The target is a MarR family EPS-associated transcriptional regulator from Pandoraea cepalis.

Target sequence: MPVESSAIQMDMTSFMQSRQAKTQEDTYFRVLRILHENPDLTQRELAERLGVSVGGVNYCLKALMDRGWVKMQNFANSKNKFGYVYVLTPRGISQKAALTSRFLKRKMEEYELLKAEIMALKKEVKDEQDGDFQGVVQ

Starting minibinder sequence: SELEKEAEKAARAMIKYMLKNKDDPNPVAVYATKSKKLAKLAARKLKKLIKELGLNYTLAVTKSLKGKYYLYAYAGKNEALEEGFEKWLEED

Structure prediction before any mutation:
């Protein structure tokens, strides 16, 4: 017996406010995660990977740098050329680690809600088909 | 031995950067190369120098989607990063 999602409906106002805060945190985590392995991505490349605007990435990066989690760092390569990368600071590494389990938990909750909705829709479609074909059983 | 000289130069430059940036509350040194062999050699020399000098740094390496190896030195200790770094050093 699947449980209806009435609890979600009863908490809609609080859910929407909490959703905005969790969405911002999720965006911070996703940026930190990509940068940790790919410090040489441009803001445009980050935006493409995240499915958001370049302006949104720029705002996010500025926020992360203001918090001291990311910094723009000069580096030398083997050809003695200089470039700039966005690197996680030690504080940023710790924050990314702290955010990992929270992000996973939120995504698992989203998955369970979506799964329940899909199951309910499948039942509704099956019930309509069975009613439409009343003489066809077996 | 040119590869070893370059690796030594890179490792010493990373330590020099960290020591010169005392006013940075979260200092990080970065070295980049497309050569896995050079990255490993630099990482090993850096690890040796850090131990010899008694410095409290954590090392990490990533490989970017653009095919570059990034070697990092972070101030402080981080056990998860140390485990990943040591595993990477032991891979062929």
């Amino acid at each position: 017996m699947p449980v209806e999602s009435s609890a979600i409906q009863m908490d809609m106002t609080s859910f929407m406010q909490s959703r905005q805060a969790k969405t911002q945190e999720d965006t911070y985590f996703r940026v930190l995660r990509i940068l940790h392995e790919n410090p040489d991505l441009t803001q445009r490349e980050l935006a493409e990977r995240l499915g958001v605007s370049v302006g949104g990435v720029n705002y996010c990066l500025k926020a992360l740098m203001d918090r001291g989690w990311v910094k723009m760092q000069n580096f030398a390569n083997s050809k003695n050329k200089f470039g700039y990368v966005y690197v996680l600071t030690p504080r940023g590494i710790s924050q990314k680690a702290a955010l990992t389990s929270r992000f996973l938990k939120r995504k698992m909750e989203e998955y369970e809600l979506l799964k329940a909705e899909i199951m309910a829709l499948k039942k509704e479609v099956k019930d309509e088909q069975d009613g439409d074909f009343q003489g066809v059983v077996q | 031995s040119e590869l070893e000289k370059e690796a030594e130069k890179a490792a010493r430059a990373m330590i020099k950067y960290m020591l010169k940036n005392k006013d940075d509350p979260n200092p990080v040194a970065v070295y980049a190369t497309k050569s896995k062999k050079l990255a490993k050699l630099a990482a090993r020399k850096l690890k040796k120098l850090i131990k010899e000098l008694g410095l409290n740094y954590t090392l990490a390496v990533t490989k970017s989607l653009k095919g570059k190896y990034y070697l990092y030195a972070y101030a402080g200790k981080n056990e998860a990063l140390e485990e990943g770094f040591e595993k990477w050093l032991e891979e062929d």

All structures and binding outcomes described here were predicted by a model, and none was measured.

Round 1 changed K to R at binder position 66, in a loop, and predicted binding was weaker. K66 had formed a salt bridge with target E45, lain against D40 and hydrogen bonded to its backbone. With arginine, the model could not place the binder reliably. Since the charge was preserved, the site may need lysine's compact tip in place of a broad guanidinium group.

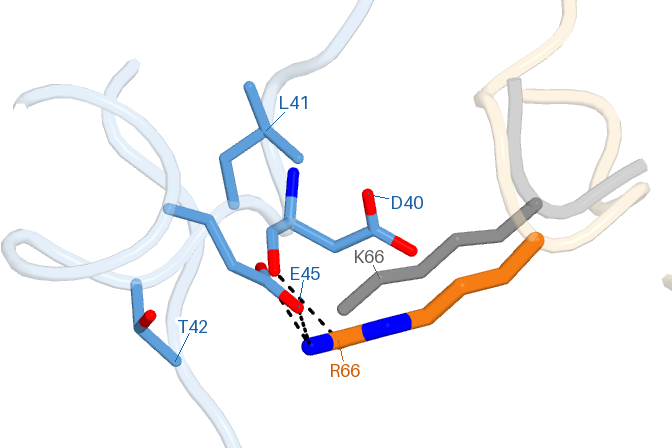
K to R at position 66 near target D40, L41, T42 and E45, with the old side chain gray, the new one orange and target residues blue. Only one of the repeated predictions is pictured each time, with dashes for its possible hydrogen bonds; some don't hold up in repeat predictions, and the text doesn't count them.

Round 2 changed Y to F at position 72, in the third strand, and predicted binding held level. The tyrosine had only grazed target H36, P39 and V87, while phenylalanine packed against the latter two. The hydroxyl seemed dispensable, but the starting design remained the running best.

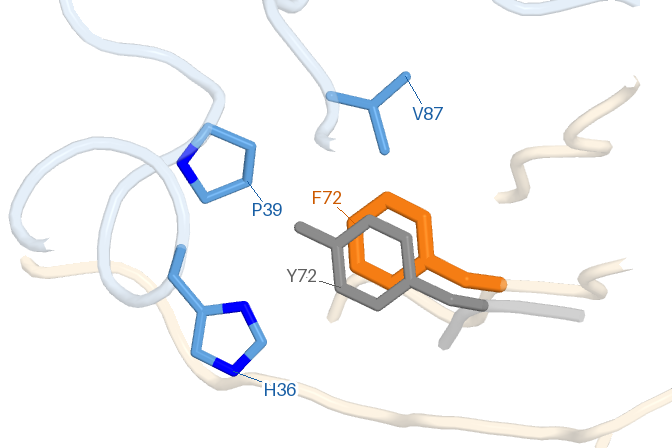
Y to F at position 72, beside target H36, P39 and V87.

Round 3 paired K to N at position 63, in the second strand, with K to L at position 66. The binder was less likely to bind, by the model, and had no dependable pose. K63 had merely brushed target E37, so leucine's inability to pair with E45 is the likelier cause, though neither mutation was tested alone.

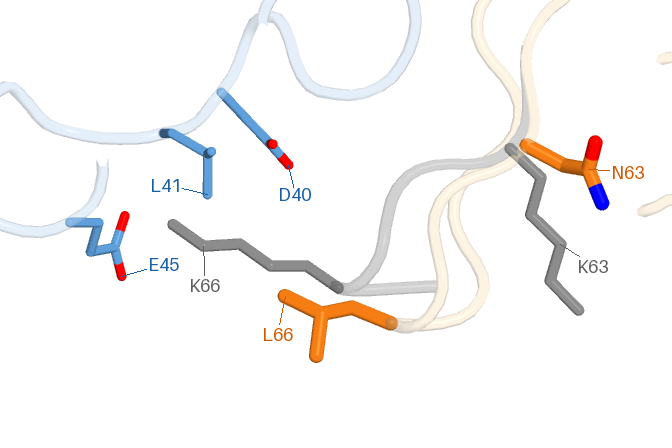
K to L at position 66 and K to N at position 63, laid onto the earlier pose, with target D40, L41 and E45.

Round 4 made two mutations in the first strand, V to D at position 30 and A to V at position 32. Predicted binding weakened. Both original residues had rested on target F75, and the variant's placement was uncertain. Either a charge beside that ring or the added bulk could have been responsible.

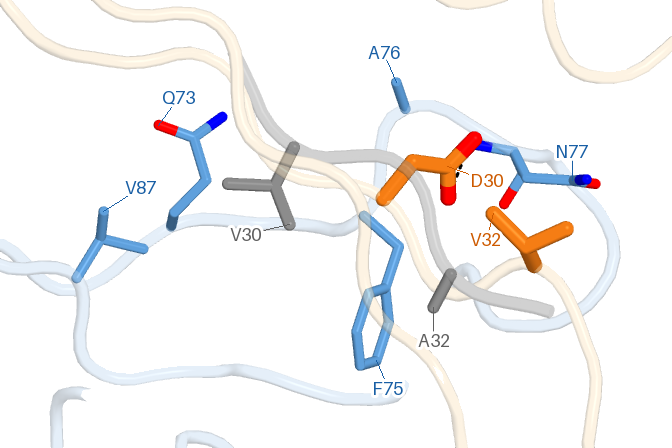
V to D at position 30 and A to V at position 32, with target Q73, F75, A76, N77 and V87.

In round 5, A to I at position 32 alone made the modelled interface deteriorate. Again no reliable pose emerged. Isoleucine is hydrophobic enough to suit target F75, so its size was the more plausible problem.

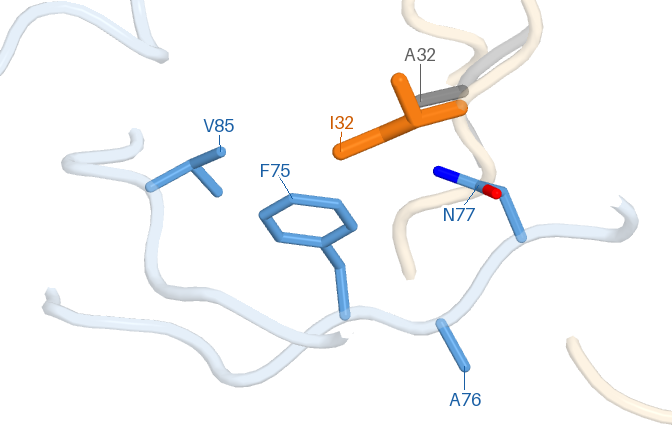
A to I at position 32, near target F75, A76, N77 and V85.

Round 6 combined A to N at position 32 with K to N at position 66, and the model judged binding less likely. It found no convincing arrangement of the chains. A polar amide replaced the methyl facing target F75, and the charge facing E45 vanished, so either mutation could have mattered.

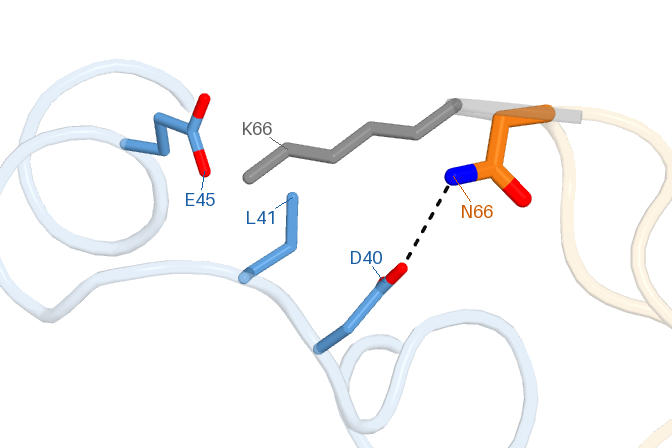
K to N at position 66, with target D40, L41 and E45.

With K to T at position 68 in round 7, predicted binding was stronger. Both side chains, in the third strand, made only glancing contact with target D40, and binder V28 stopped packing against target K71. These contacts do not explain the gain, although threonine generally suits strands. The variant became the running best.

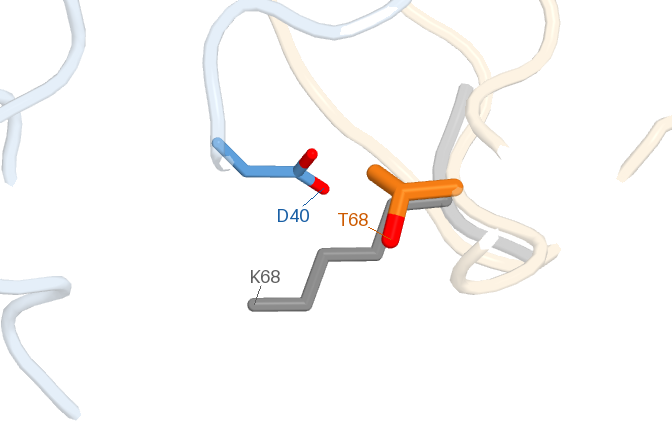
K to T at position 68, beside target D40.

Round 8 changed L to E at loop position 65 and Y to I at position 70, in the third strand. The modelled interface deteriorated. Where leucine had packed against target R49, glutamate formed a salt bridge, but it also came near the like charge of target E37. Y70 had lain against target P39, D40 and F75 and hydrogen bonded to D40, whereas isoleucine kept only P39. The binder shifted, bringing its A29 against target Q73 and F75.

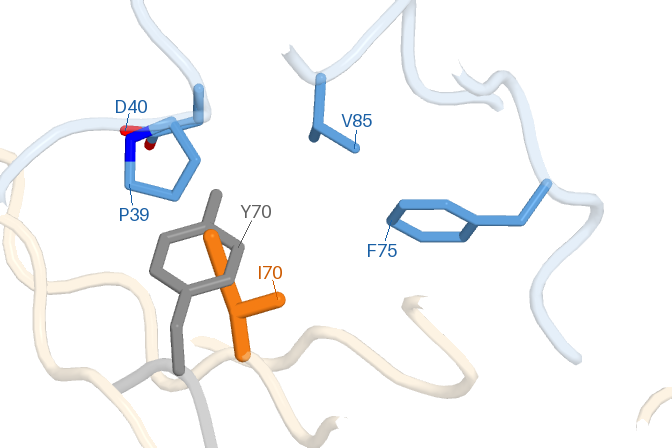
Y to I at position 70, with target P39, D40, F75 and V85.

Round 9 brought A to G at position 32 and T to I at position 62, in the second strand, with no clear change in predicted binding. Glycine all but lost contact with target F75, while isoleucine lay against target H36 and E37 as threonine had. A smaller residue at 32 seemed tolerable in this pairing, which was not kept.

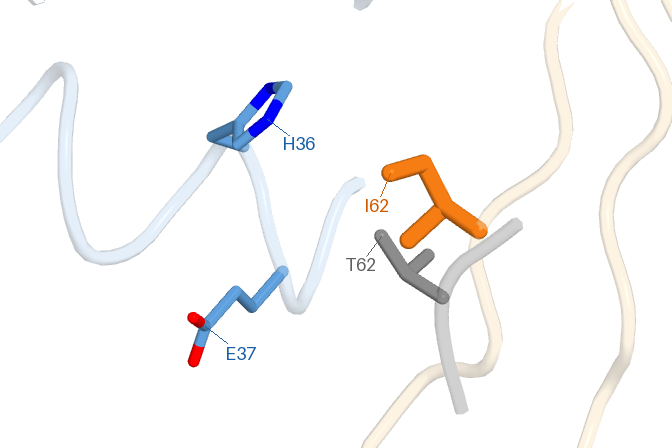
T to I at position 62, beside target H36 and E37.

After round 10, with A to I at position 75 in the third strand and L to F at position 81 in the third helix, predicted binding was weaker. Position 75 stayed at the fringe of target P90. Phenylalanine kept leucine's contact with target I93 and also reached H36, while binder S64 drew away from target N38. The contacts offer no clear cause.

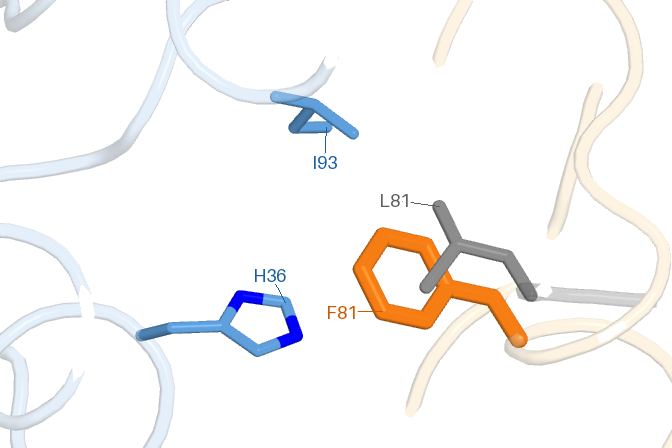
L to F at position 81, with target H36 and I93.

Round 11 tested Y to I at position 70 alone, and the binder was far less likely to bind, by the model. No trustworthy pose remained. Isoleucine has neither the ring that had spanned target P39 and F75 nor a hydroxyl for D40. The milder loss in round 8 suggested that E65 had partly compensated there.

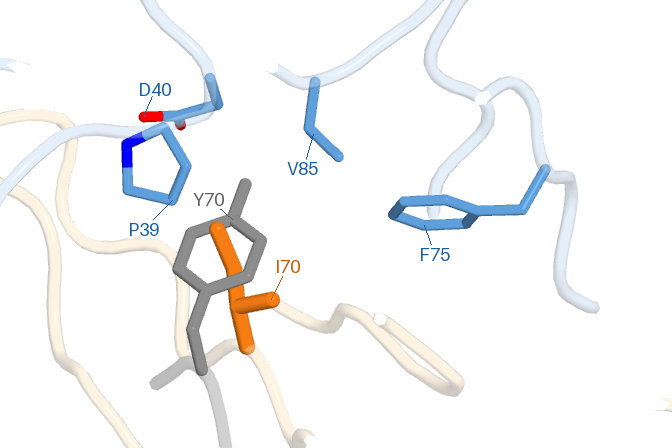
Y to I at position 70, near target P39, D40, F75 and V85.

In round 12, Y to S at position 72 weakened predicted binding. Serine made no lasting contact with the target, and binder L65 parted from target R49. Given that phenylalanine had been tolerated, a ring here may have supported the interface of this design despite its light contacts.

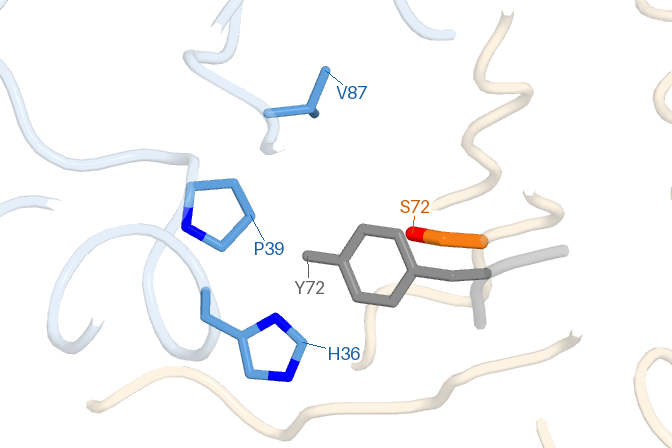
Y to S at position 72, with target H36, P39 and V87.

Round 13 changed K to R at position 63 and left predicted binding about the same. Both residues only skimmed target E37, consistent with a peripheral site that accepts either positive side chain. The running best was unchanged.

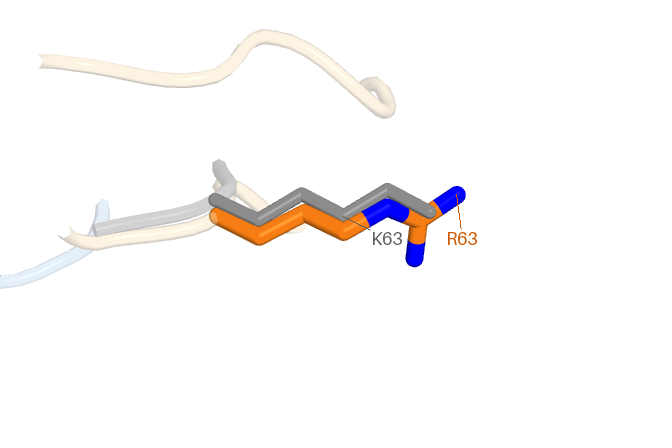
K to R at position 63, with no target residue close enough to be drawn.

Round 14 changed A to M at position 32, and the modelled interface deteriorated. Methionine still packed against target F75, so keeping that contact was not enough. Every variant with a larger residue here had fared worse, which suggested limited room.

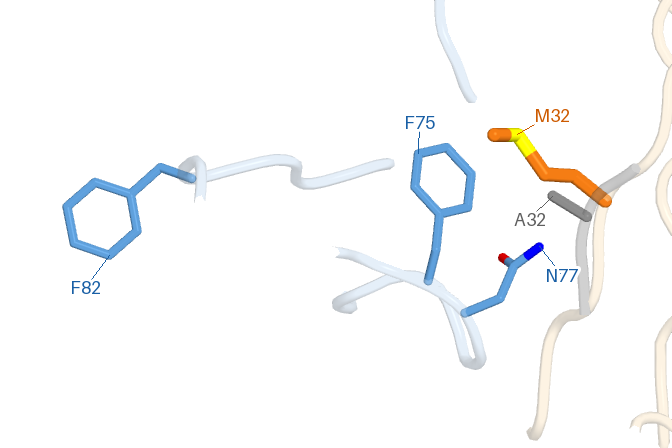
A to M at position 32, near target F75, N77 and F82.

Round 15 joined D to T at loop position 24 with L to Y at position 81, and predicted binding was much weaker. Threonine could not keep aspartate's salt bridge to target K71, while tyrosine still lay against target I93. Binder Y17 lost its hydrogen bond to target Q73, and binder N26 its contacts with K71 and T89. The lost charge, the larger ring or both may have disturbed this region.

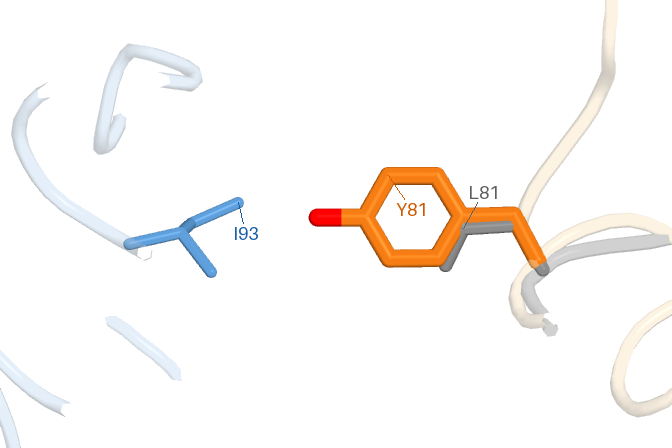
L to Y at position 81 beside target I93, with the old binder laid onto the new pose.

Round 16 changed P to N at loop position 27 and L to E at position 65, and the modelled interface improved greatly. E65 formed a salt bridge with target R49 and retained both the packing and the backbone hydrogen bond to N38. N27, like proline, hardly met target K71 and P90, but its surroundings rearranged. Binder N26 gained hydrogen bonds to target T89 and the G68 backbone, and binder Y17 switched from Q73 to K71, while the D24 salt bridge disappeared. Charge pairing and a more flexible loop may both have helped, but their shares could not be separated. Both mutations entered the running best.

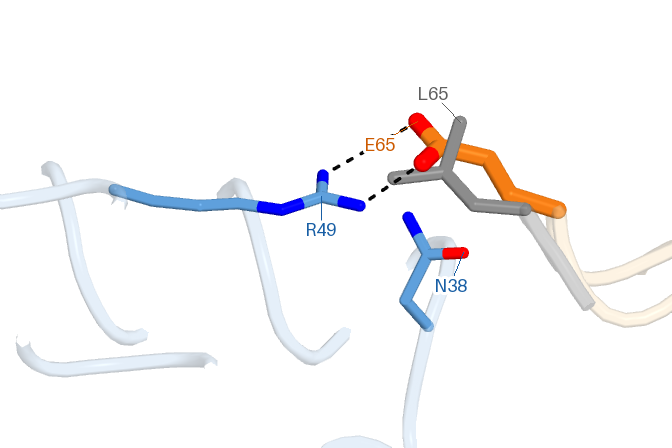
L to E at position 65, with target N38 and R49.

Round 17 combined Y to I at position 70 with Y to S at position 72, and predicted binding was essentially unchanged. Isoleucine packed against target P39 and D40 without the hydrogen bond, and serine nearly lost touch with target V87. Binder N27 gained a hydrogen bond to target K71. Each mutation had hurt earlier, so the interface may have come to rely less on these rings. Neither was kept.

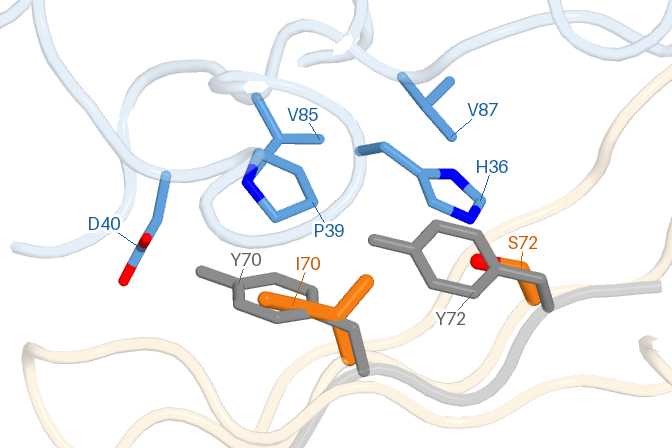
Y to I at position 70 and Y to S at position 72, with target H36, P39, D40, V85 and V87.

In round 18, E to K at position 79, in the third helix, made no appreciable difference to predicted binding. Neither residue held a contact with the target, which probably explains why the charge could be reversed. The running best stood.

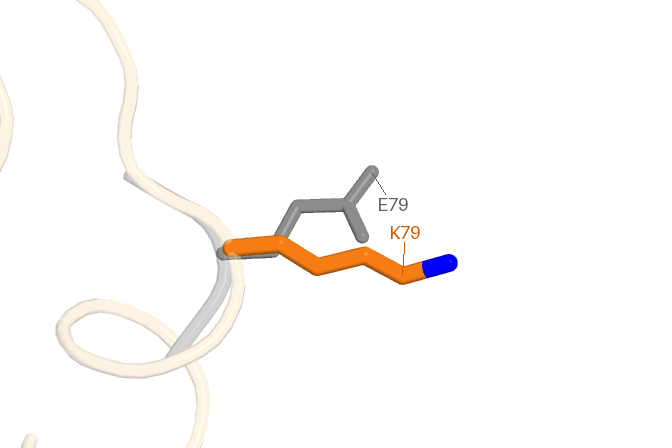
E to K at position 79, with no target residue near enough to be shown.

Round 19 changed A to S at position 60, in the second strand, and the binder was about as likely to bind, by the model. The added hydroxyl found no steady partner on the target, and the mutation was not carried forward.

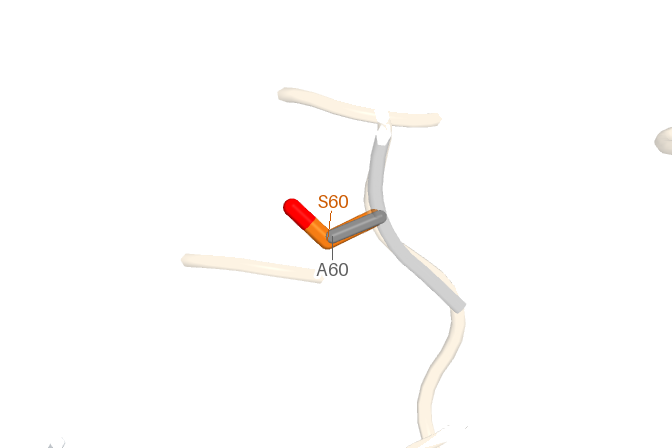
A to S at position 60, with no target residue within drawing range.

The best design overall came from round 16 and carried N27, E65 and T68. Its interface was modelled with confidence, and its predicted binding was far stronger than at the start.

Final sequence: SELEKEAEKAARAMIKYMLKNKDDPNNVAVYATKSKKLAKLAARKLKKLIKELGLNYTLAVTKSEKGTYYLYAYAGKNEALEEGFEKWLEED

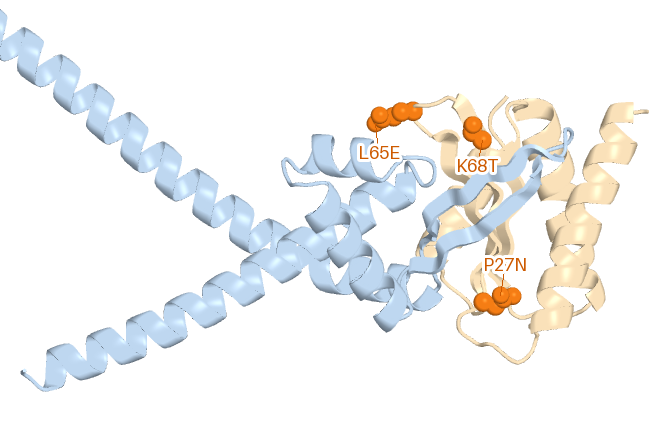
The final complex, with the target pale blue, the binder pale orange and side chains that differ from the start as orange spheres.

For this target, the predictions favor a binder loop that presents lysine at 66 to target D40 and E45, and glutamate at 65 to target N38 and R49, with S64 hydrogen bonding to D40. They favor polar partners for target K71, T89 and the G68 and R91 backbones, supplied by binder Y17, N26 and the V28 backbone. N27 and T68 belong to the favored combination, although they make little direct contact.

Nonpolar packing comes from a small residue at binder position 32 against target F75, from V30 and Y72 against V87, and from Y74 against T89, P90 and I93. Tyrosine at 70, facing target P39 and D40, and an aromatic residue at 72 are the safer choices, though the improved design tolerated losing both. The predictions argue against enlarging position 32 or replacing K66, even with arginine, and more tentatively against a charge at 30 or a ring at 81, each tried only alongside another mutation.